The target is a SET domain-containing protein from Acidobacteriota.

Target sequence: MIEKRHSRIQGWGVFATEPIPKNRRIVTYAGEKITNKESLKREERYLKRGHIWCFKLNRLYVRDAAVGGNVARYINHSCTPNCYTQVIGDTIWIRAARSIRKGEELTYDYSTDGVGSVRCRCRPGCNVML

Starting nanobody (VHH), numbered sequentially along the chain: EVQLVESGGGLVQPGGSLTLSCAASGFTIGIYNLAWYRQAPGKKRELVAGIFFRGLIAYADSVKGRFTISRDNAKNSVYLQMNSLRAEDTAVYYCAASRMTKNGDNSPIYWGQGTLVTVSS

Every effect described here rests on a computed assessment of a predicted interface, so neither the structures nor the outcomes were measured.

Step 1 tried F53N in CDR2, and it came out behind the starting design in the prediction. The phenylalanine had rested against target H77, whereas the asparagine variant could not be placed on the target reliably. Losing an aromatic contact may have mattered, but with the placement so uncertain the contacts could not establish a cause. The starting design remained the reference, the design that each new variant had to beat.

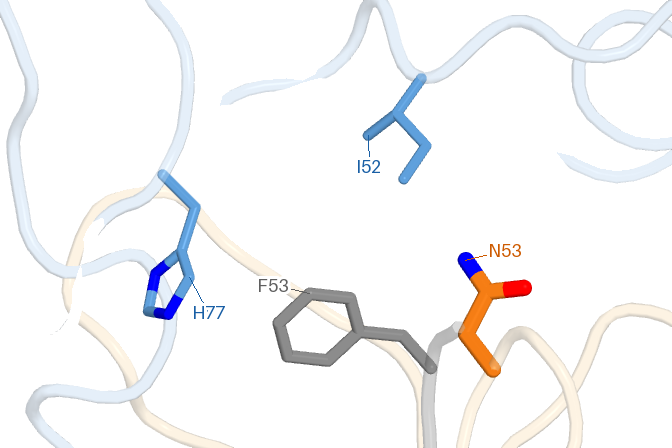
F53N laid onto the earlier design's pose near target I52 and H77, with the old side chain in gray, the new one in orange and target residues in blue. Throughout, dashed lines are the polar contacts of just the one model drawn; the discussion ignores those that don't recur across predictions.

In step 2, T101L in CDR3 improved the modelled interface. Threonine had only grazed target E43, I52, C54 and Y110, while leucine settled against E43, C54 and K56. Glutamate and lysine carry their charges at the ends of carbon chains, so a nonpolar side chain can find useful surface between them. Leucine probably reached surface that the shorter threonine could not, and this variant became the reference.

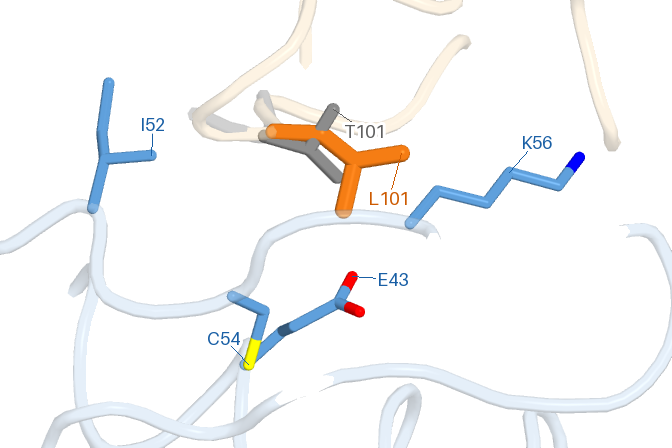
T101L with target E43, I52, C54 and K56.

Step 3, L101R/I109V, gave a far poorer predicted binder. R101 gave up leucine's contacts with target C54 and K56 and formed hydrogen bonds to N36 and S39 and a salt bridge with E43. That sounds attractive, but binder R99 already used this polar patch, and it lost its own hydrogen bond to N36. Binder M100 also came away from target L47, while V109 sat more firmly against target L40 than isoleucine had. Competition between the two arginines is a plausible explanation, although the mutations were not tested separately. Neither was kept.

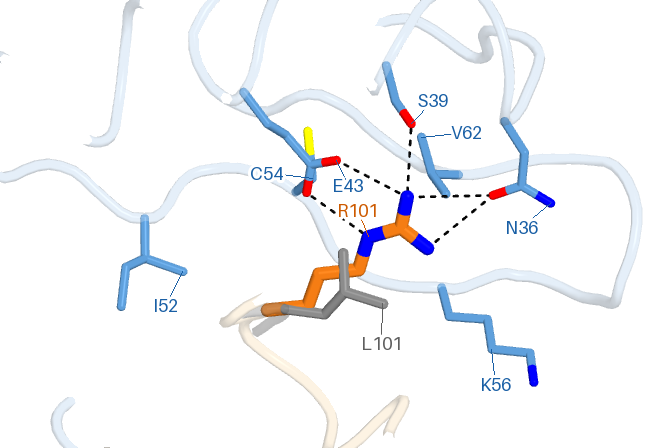
L101R among target N36, S39, E43, I52, C54, K56 and V62.

L101W, in step 4, was predicted to be severely damaging. Tryptophan still touched target C54 and K56 and reached V62, but it lost E43, and the nanobody moved on the target. Binder R54 lost its hydrogen bond to target Q10, and binder M100 its contact with target L47. New contacts from binder F52 to target G116 and S117, and from binder R99 to target S39, did not make up the difference. The indole was probably too bulky for the space that leucine filled, so the reference kept L101.

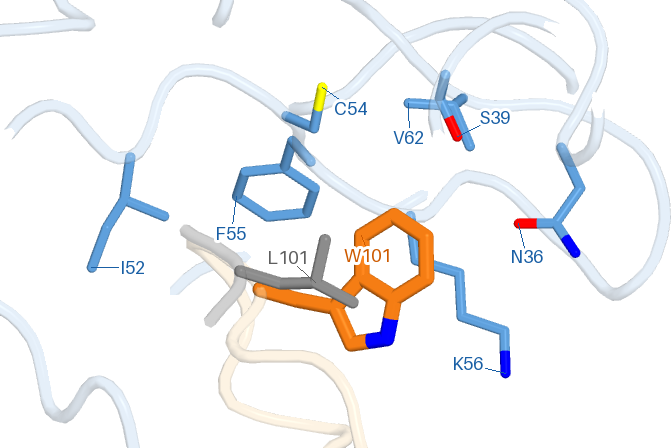
L101W with target N36, S39, I52, C54, F55, K56 and V62.

Step 5 combined I31L in CDR1 with L56R in CDR2, and I31L/L56R was predicted to be tolerated, with no real gain. L31 lay against the same target helix residues as isoleucine had: E44, L47 and K48. Binder L56 had only skimmed target C120, whereas arginine hydrogen-bonded to target H77 and leaned on C122. Elsewhere, binder K102 lost its packing against target R73. An exposed hydrogen bond often adds little because it replaces bonds to water, which may have been the case here. The reference did not change.

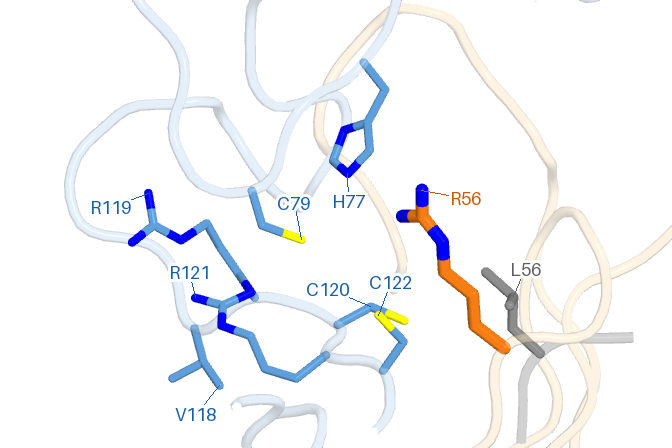
L56R near target H77, C79 and the stretch from V118 to C122.

The step 6 pair, F52W/R54S in CDR2, made the modelled interface deteriorate. Binder F52 had been in faint contact with target L130, and the larger tryptophan lay against M129. R54 had both touched and hydrogen-bonded to target Q10, while the short serine found no lasting partner. The binding position also changed. Either the extra bulk or the lost reach could have been responsible, and both mutations were dropped.

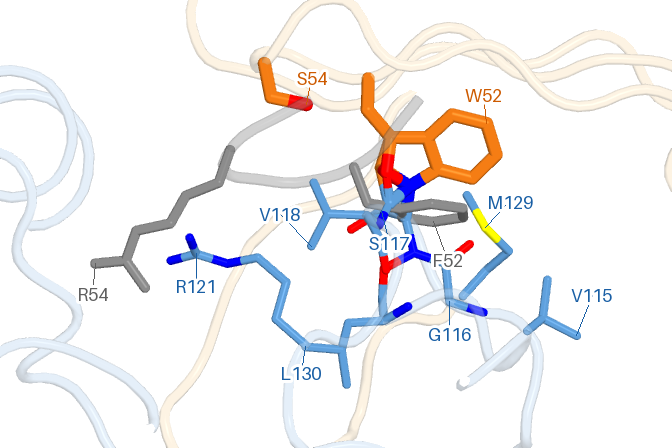
F52W/R54S with target V115 to V118, R121, M129 and L130.

Step 7 made S107G in CDR3, which was predicted to be harmless but no improvement. Serine had only brushed target D113, and glycine made no consistent contact. The serine hydroxyl therefore seemed to contribute little to the interface. The reference retained S107.

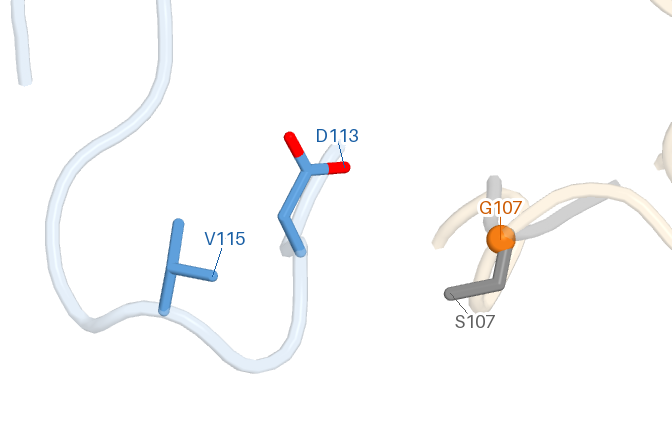
S107G beside target D113 and V115.

With F53H/I109P in step 8, the design fell behind in the prediction. In this reference F53 had no stable target partner, and histidine made only glancing contact with target L47, G50 and V118. Proline at binder position 109 exchanged a light touch on target L40 for one on D113. The nanobody repositioned and gained some contacts, including binder L101 with target F55, but lost those of binder I31 with target L47 and binder R54 with target Q10. Proline may have bent the base of CDR3 unfavorably, though its effect could not be separated from that of histidine. The pair was discarded.

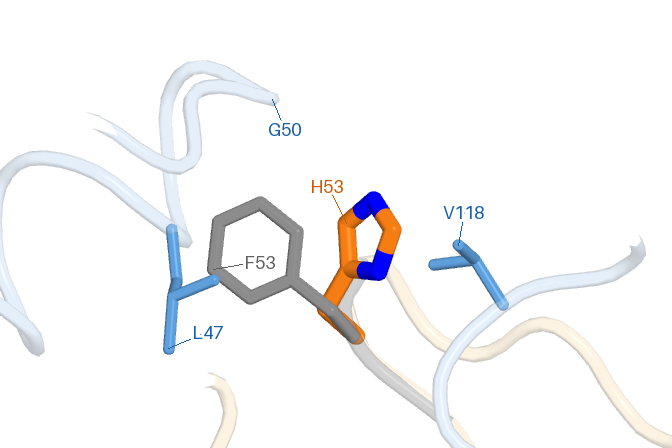
F53H with target L47, G50 and V118, the old binder laid onto the new pose.

Step 9, F53G/G104P, came out about level with the reference in the prediction. G53 made only marginal contact with target L130. In CDR3, G104 had shared a backbone hydrogen bond with target Y110; proline, which has no amide hydrogen to donate, instead lay against S111 and T112. As the nanobody moved, binder L56 met target C120 and binder R54 let go of target Q10. Binder K102 gained hydrogen bonds to target Y29 and the K56 backbone, while losing its bond to Y108 and its packing against R73. The gains and losses may have cancelled, and the reference stood.

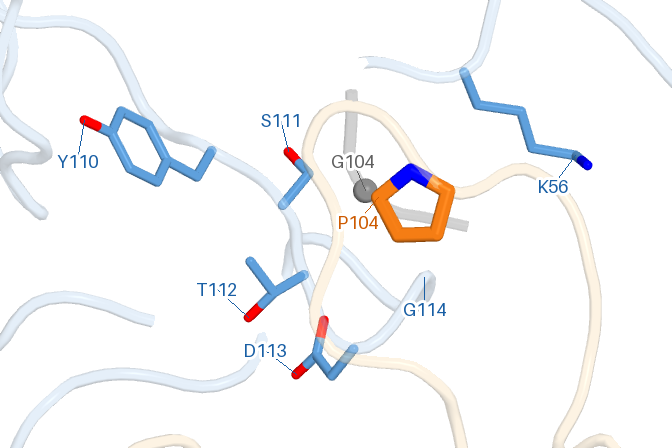
G104P with target K56 and Y110 to G114, the old binder laid onto the new pose.

Step 10 tested M100V/G104P and produced a better predicted binder. Valine covered the same target residues as methionine, L47 and I52, with a shorter and less flexible side chain. P104 again traded the backbone bond to target Y110 for contact with S111 and T112. Binder K102 again bonded to target Y29 and the K56 backbone at the expense of R73 and Y108, and binder N33 gained a hydrogen bond to the backbone of target T112.

Both mutations could have stiffened CDR3 in a shape that suits the site. Since G104P had also been part of the neutral step 9, either valine supplied the benefit here or F53G had masked a benefit from proline there. The pair went forward together as the new reference.

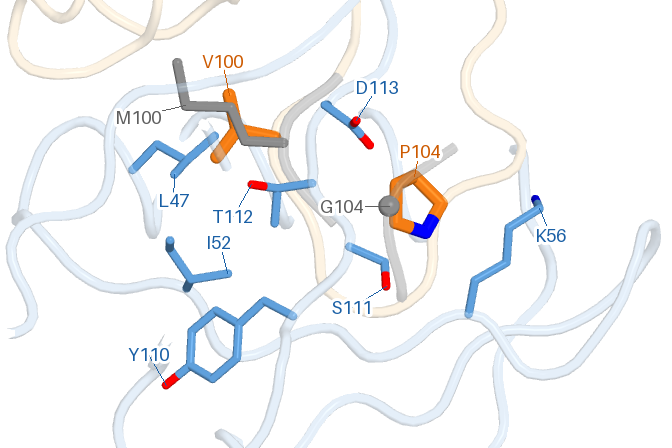
M100V/G104P with target L47, I52, K56 and Y110 to D113, the old binder laid onto the new pose.

Y32Q/S107Y, in step 11, was predicted to be very harmful. In CDR1, Y32 had lightly touched target E44, and glutamine did much the same with E44 and L47. Neither serine nor tyrosine at binder position 107 held a contact with the target. The contacts did not explain so large a loss. An effect on the shape of the nanobody's own loops is conceivable, but that is only a guess. Neither mutation was retained.

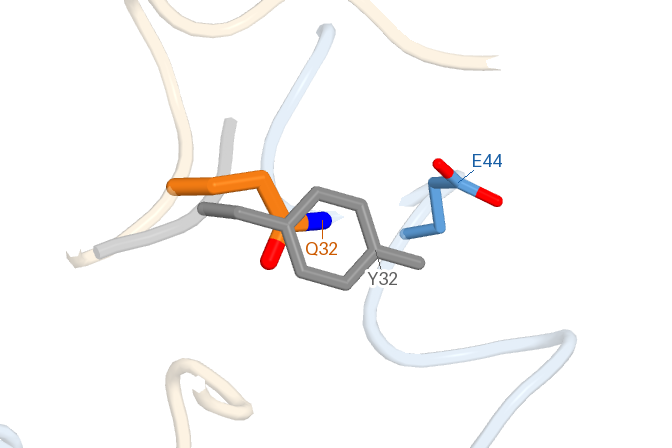
Y32Q next to target E44.

Step 12 changed CDR1 with T28V/N33R, and the result was a poorer predicted binder. Valine lost threonine's slight contact with target E44. R33 lay against target D113 and formed a salt bridge with it, replacing asparagine's hydrogen bond to the T112 backbone. Binder I31 also lost contact with target L47. A short, well-placed backbone bond may have been worth more than a salt bridge from a long, flexible side chain, although T28V could have shared the blame. The reference stayed as it was.

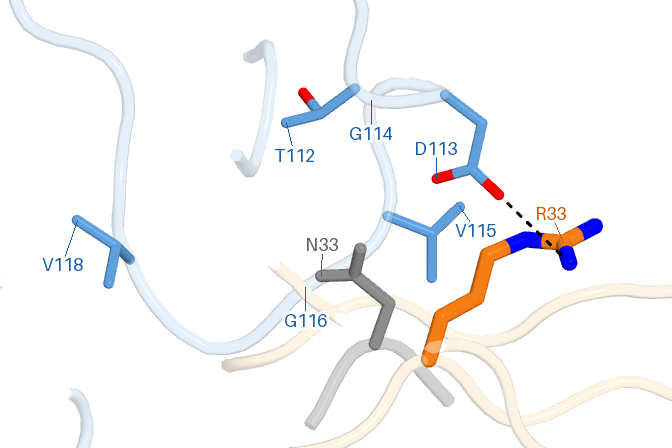
N33R with target T112 to G116 and V118.

Step 13 introduced L101V/N103E into CDR3, and the modelled interface deteriorated. Valine kept target E43 but no longer reached C54 or K56, much as the similarly sized threonine had fallen short. E103 preserved the contact with target F55 and the backbone bond with Y110, but lost asparagine's hydrogen bond to the K56 backbone. Unlike an amide, a carboxylate cannot donate such a bond. The links from binder N33 to target T112 and from binder P104 to target S111 also disappeared. Each mutation had a plausible cost, and neither was carried forward.

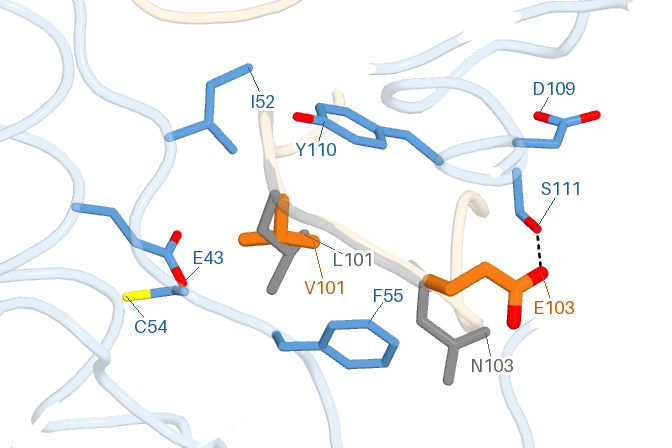
L101V/N103E with target E43, I52, C54, F55 and D109 to S111.

S98I in CDR3, tried in step 14, was predicted to be advantageous. Serine had made no persistent contact, whereas isoleucine rested against target V115. Around it, binder F52 gained contact with target G114, the binder L101 backbone hydrogen-bonded to target T112, and binder N106 bonded to the backbone of target S111. Binder D105 lost its contact with target K56. Giving the valine a nonpolar partner probably helped this whole target loop settle against the nanobody. The variant became the reference.

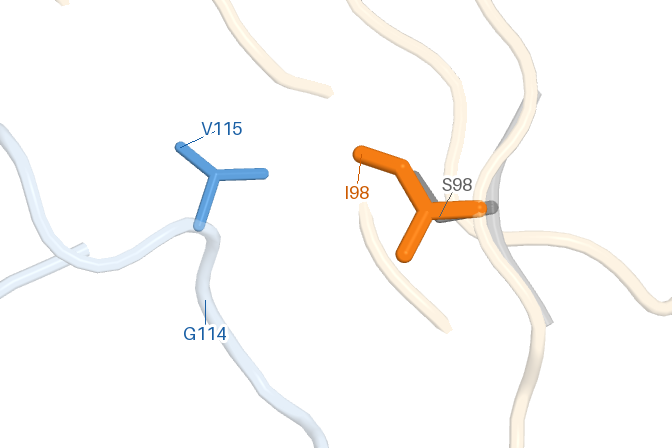
S98I beside target G114 and V115.

Step 15 tried R99L in CDR3, which came out far behind in the prediction. Arginine had hydrogen-bonded to target N36, lain along L40 and formed a salt bridge with E43, despite sitting near the positive charge of target K56. Leucine touched L40 and E43 but could make neither polar interaction. The nanobody shifted, separating binder I31 from target L47, binder N33 from target T112 and binder F52 from target D113. The arginine's polar bonds apparently anchored the pose and outweighed any repulsion from K56, so R99 stayed.

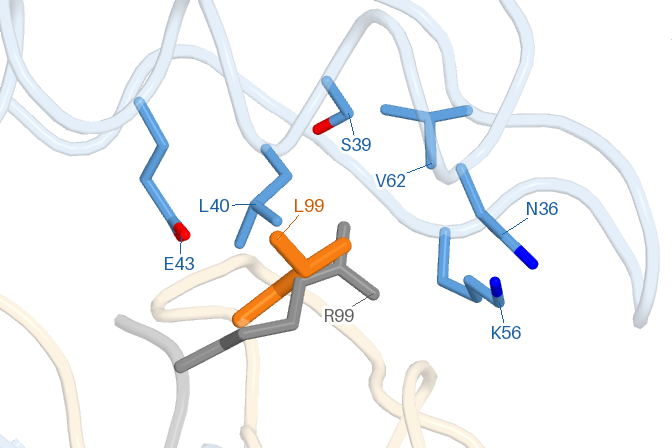
R99L with target N36, S39, L40, E43, K56 and V62.

The best design overall was the step 14 reference, carrying S98I/M100V/T101L/G104P. It was a far better predicted binder than the starting nanobody, and its interface was modelled with confidence.

Final sequence: EVQLVESGGGLVQPGGSLTLSCAASGFTIGIYNLAWYRQAPGKKRELVAGIFFRGLIAYADSVKGRFTISRDNAKNSVYLQMNSLRAEDTAVYYCAAIRVLKNPDNSPIYWGQGTLVTVSS

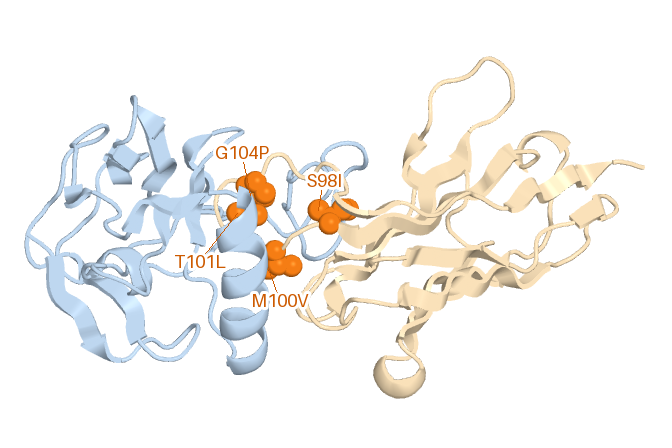
The whole final complex, with the target in pale blue, the binder in pale orange and the side chains of S98I/M100V/T101L/G104P as orange spheres.

For this target, the predictions favor an interface carried mainly by CDR3, with medium-sized nonpolar side chains set between polar anchors. Single mutations give the clearest support for isoleucine at binder position 98 against target V115, arginine at 99 facing target N36 and E43, and leucine at 101 spanning target E43, C54 and K56. Binder V100, against target L47 and I52, and binder P104, against target S111 and T112, are supported as a pair.

The models also favor keeping hydrogen bonds to the target backbone, made by binder N33, K102, N103 and N106, though K102 and N106 were never varied and the other two changed only alongside another mutation. Around this core, nonpolar residues provide support: binder I31 on the target's E44 to K48 helix, and binder L47, F52 and L56 along the target loop from D113 to C122.

The predictions argue against a shorter, much bulkier or positively charged residue at binder position 101, and against replacing R99 with a nonpolar one. They also suggest caution with polar replacements for binder Y32 and F53, even though the contacts offer little explanation. An added salt bridge is not enough to justify a mutation, since the variants with R33 and R101 each gained one, lost an existing hydrogen bond and came out behind in the prediction.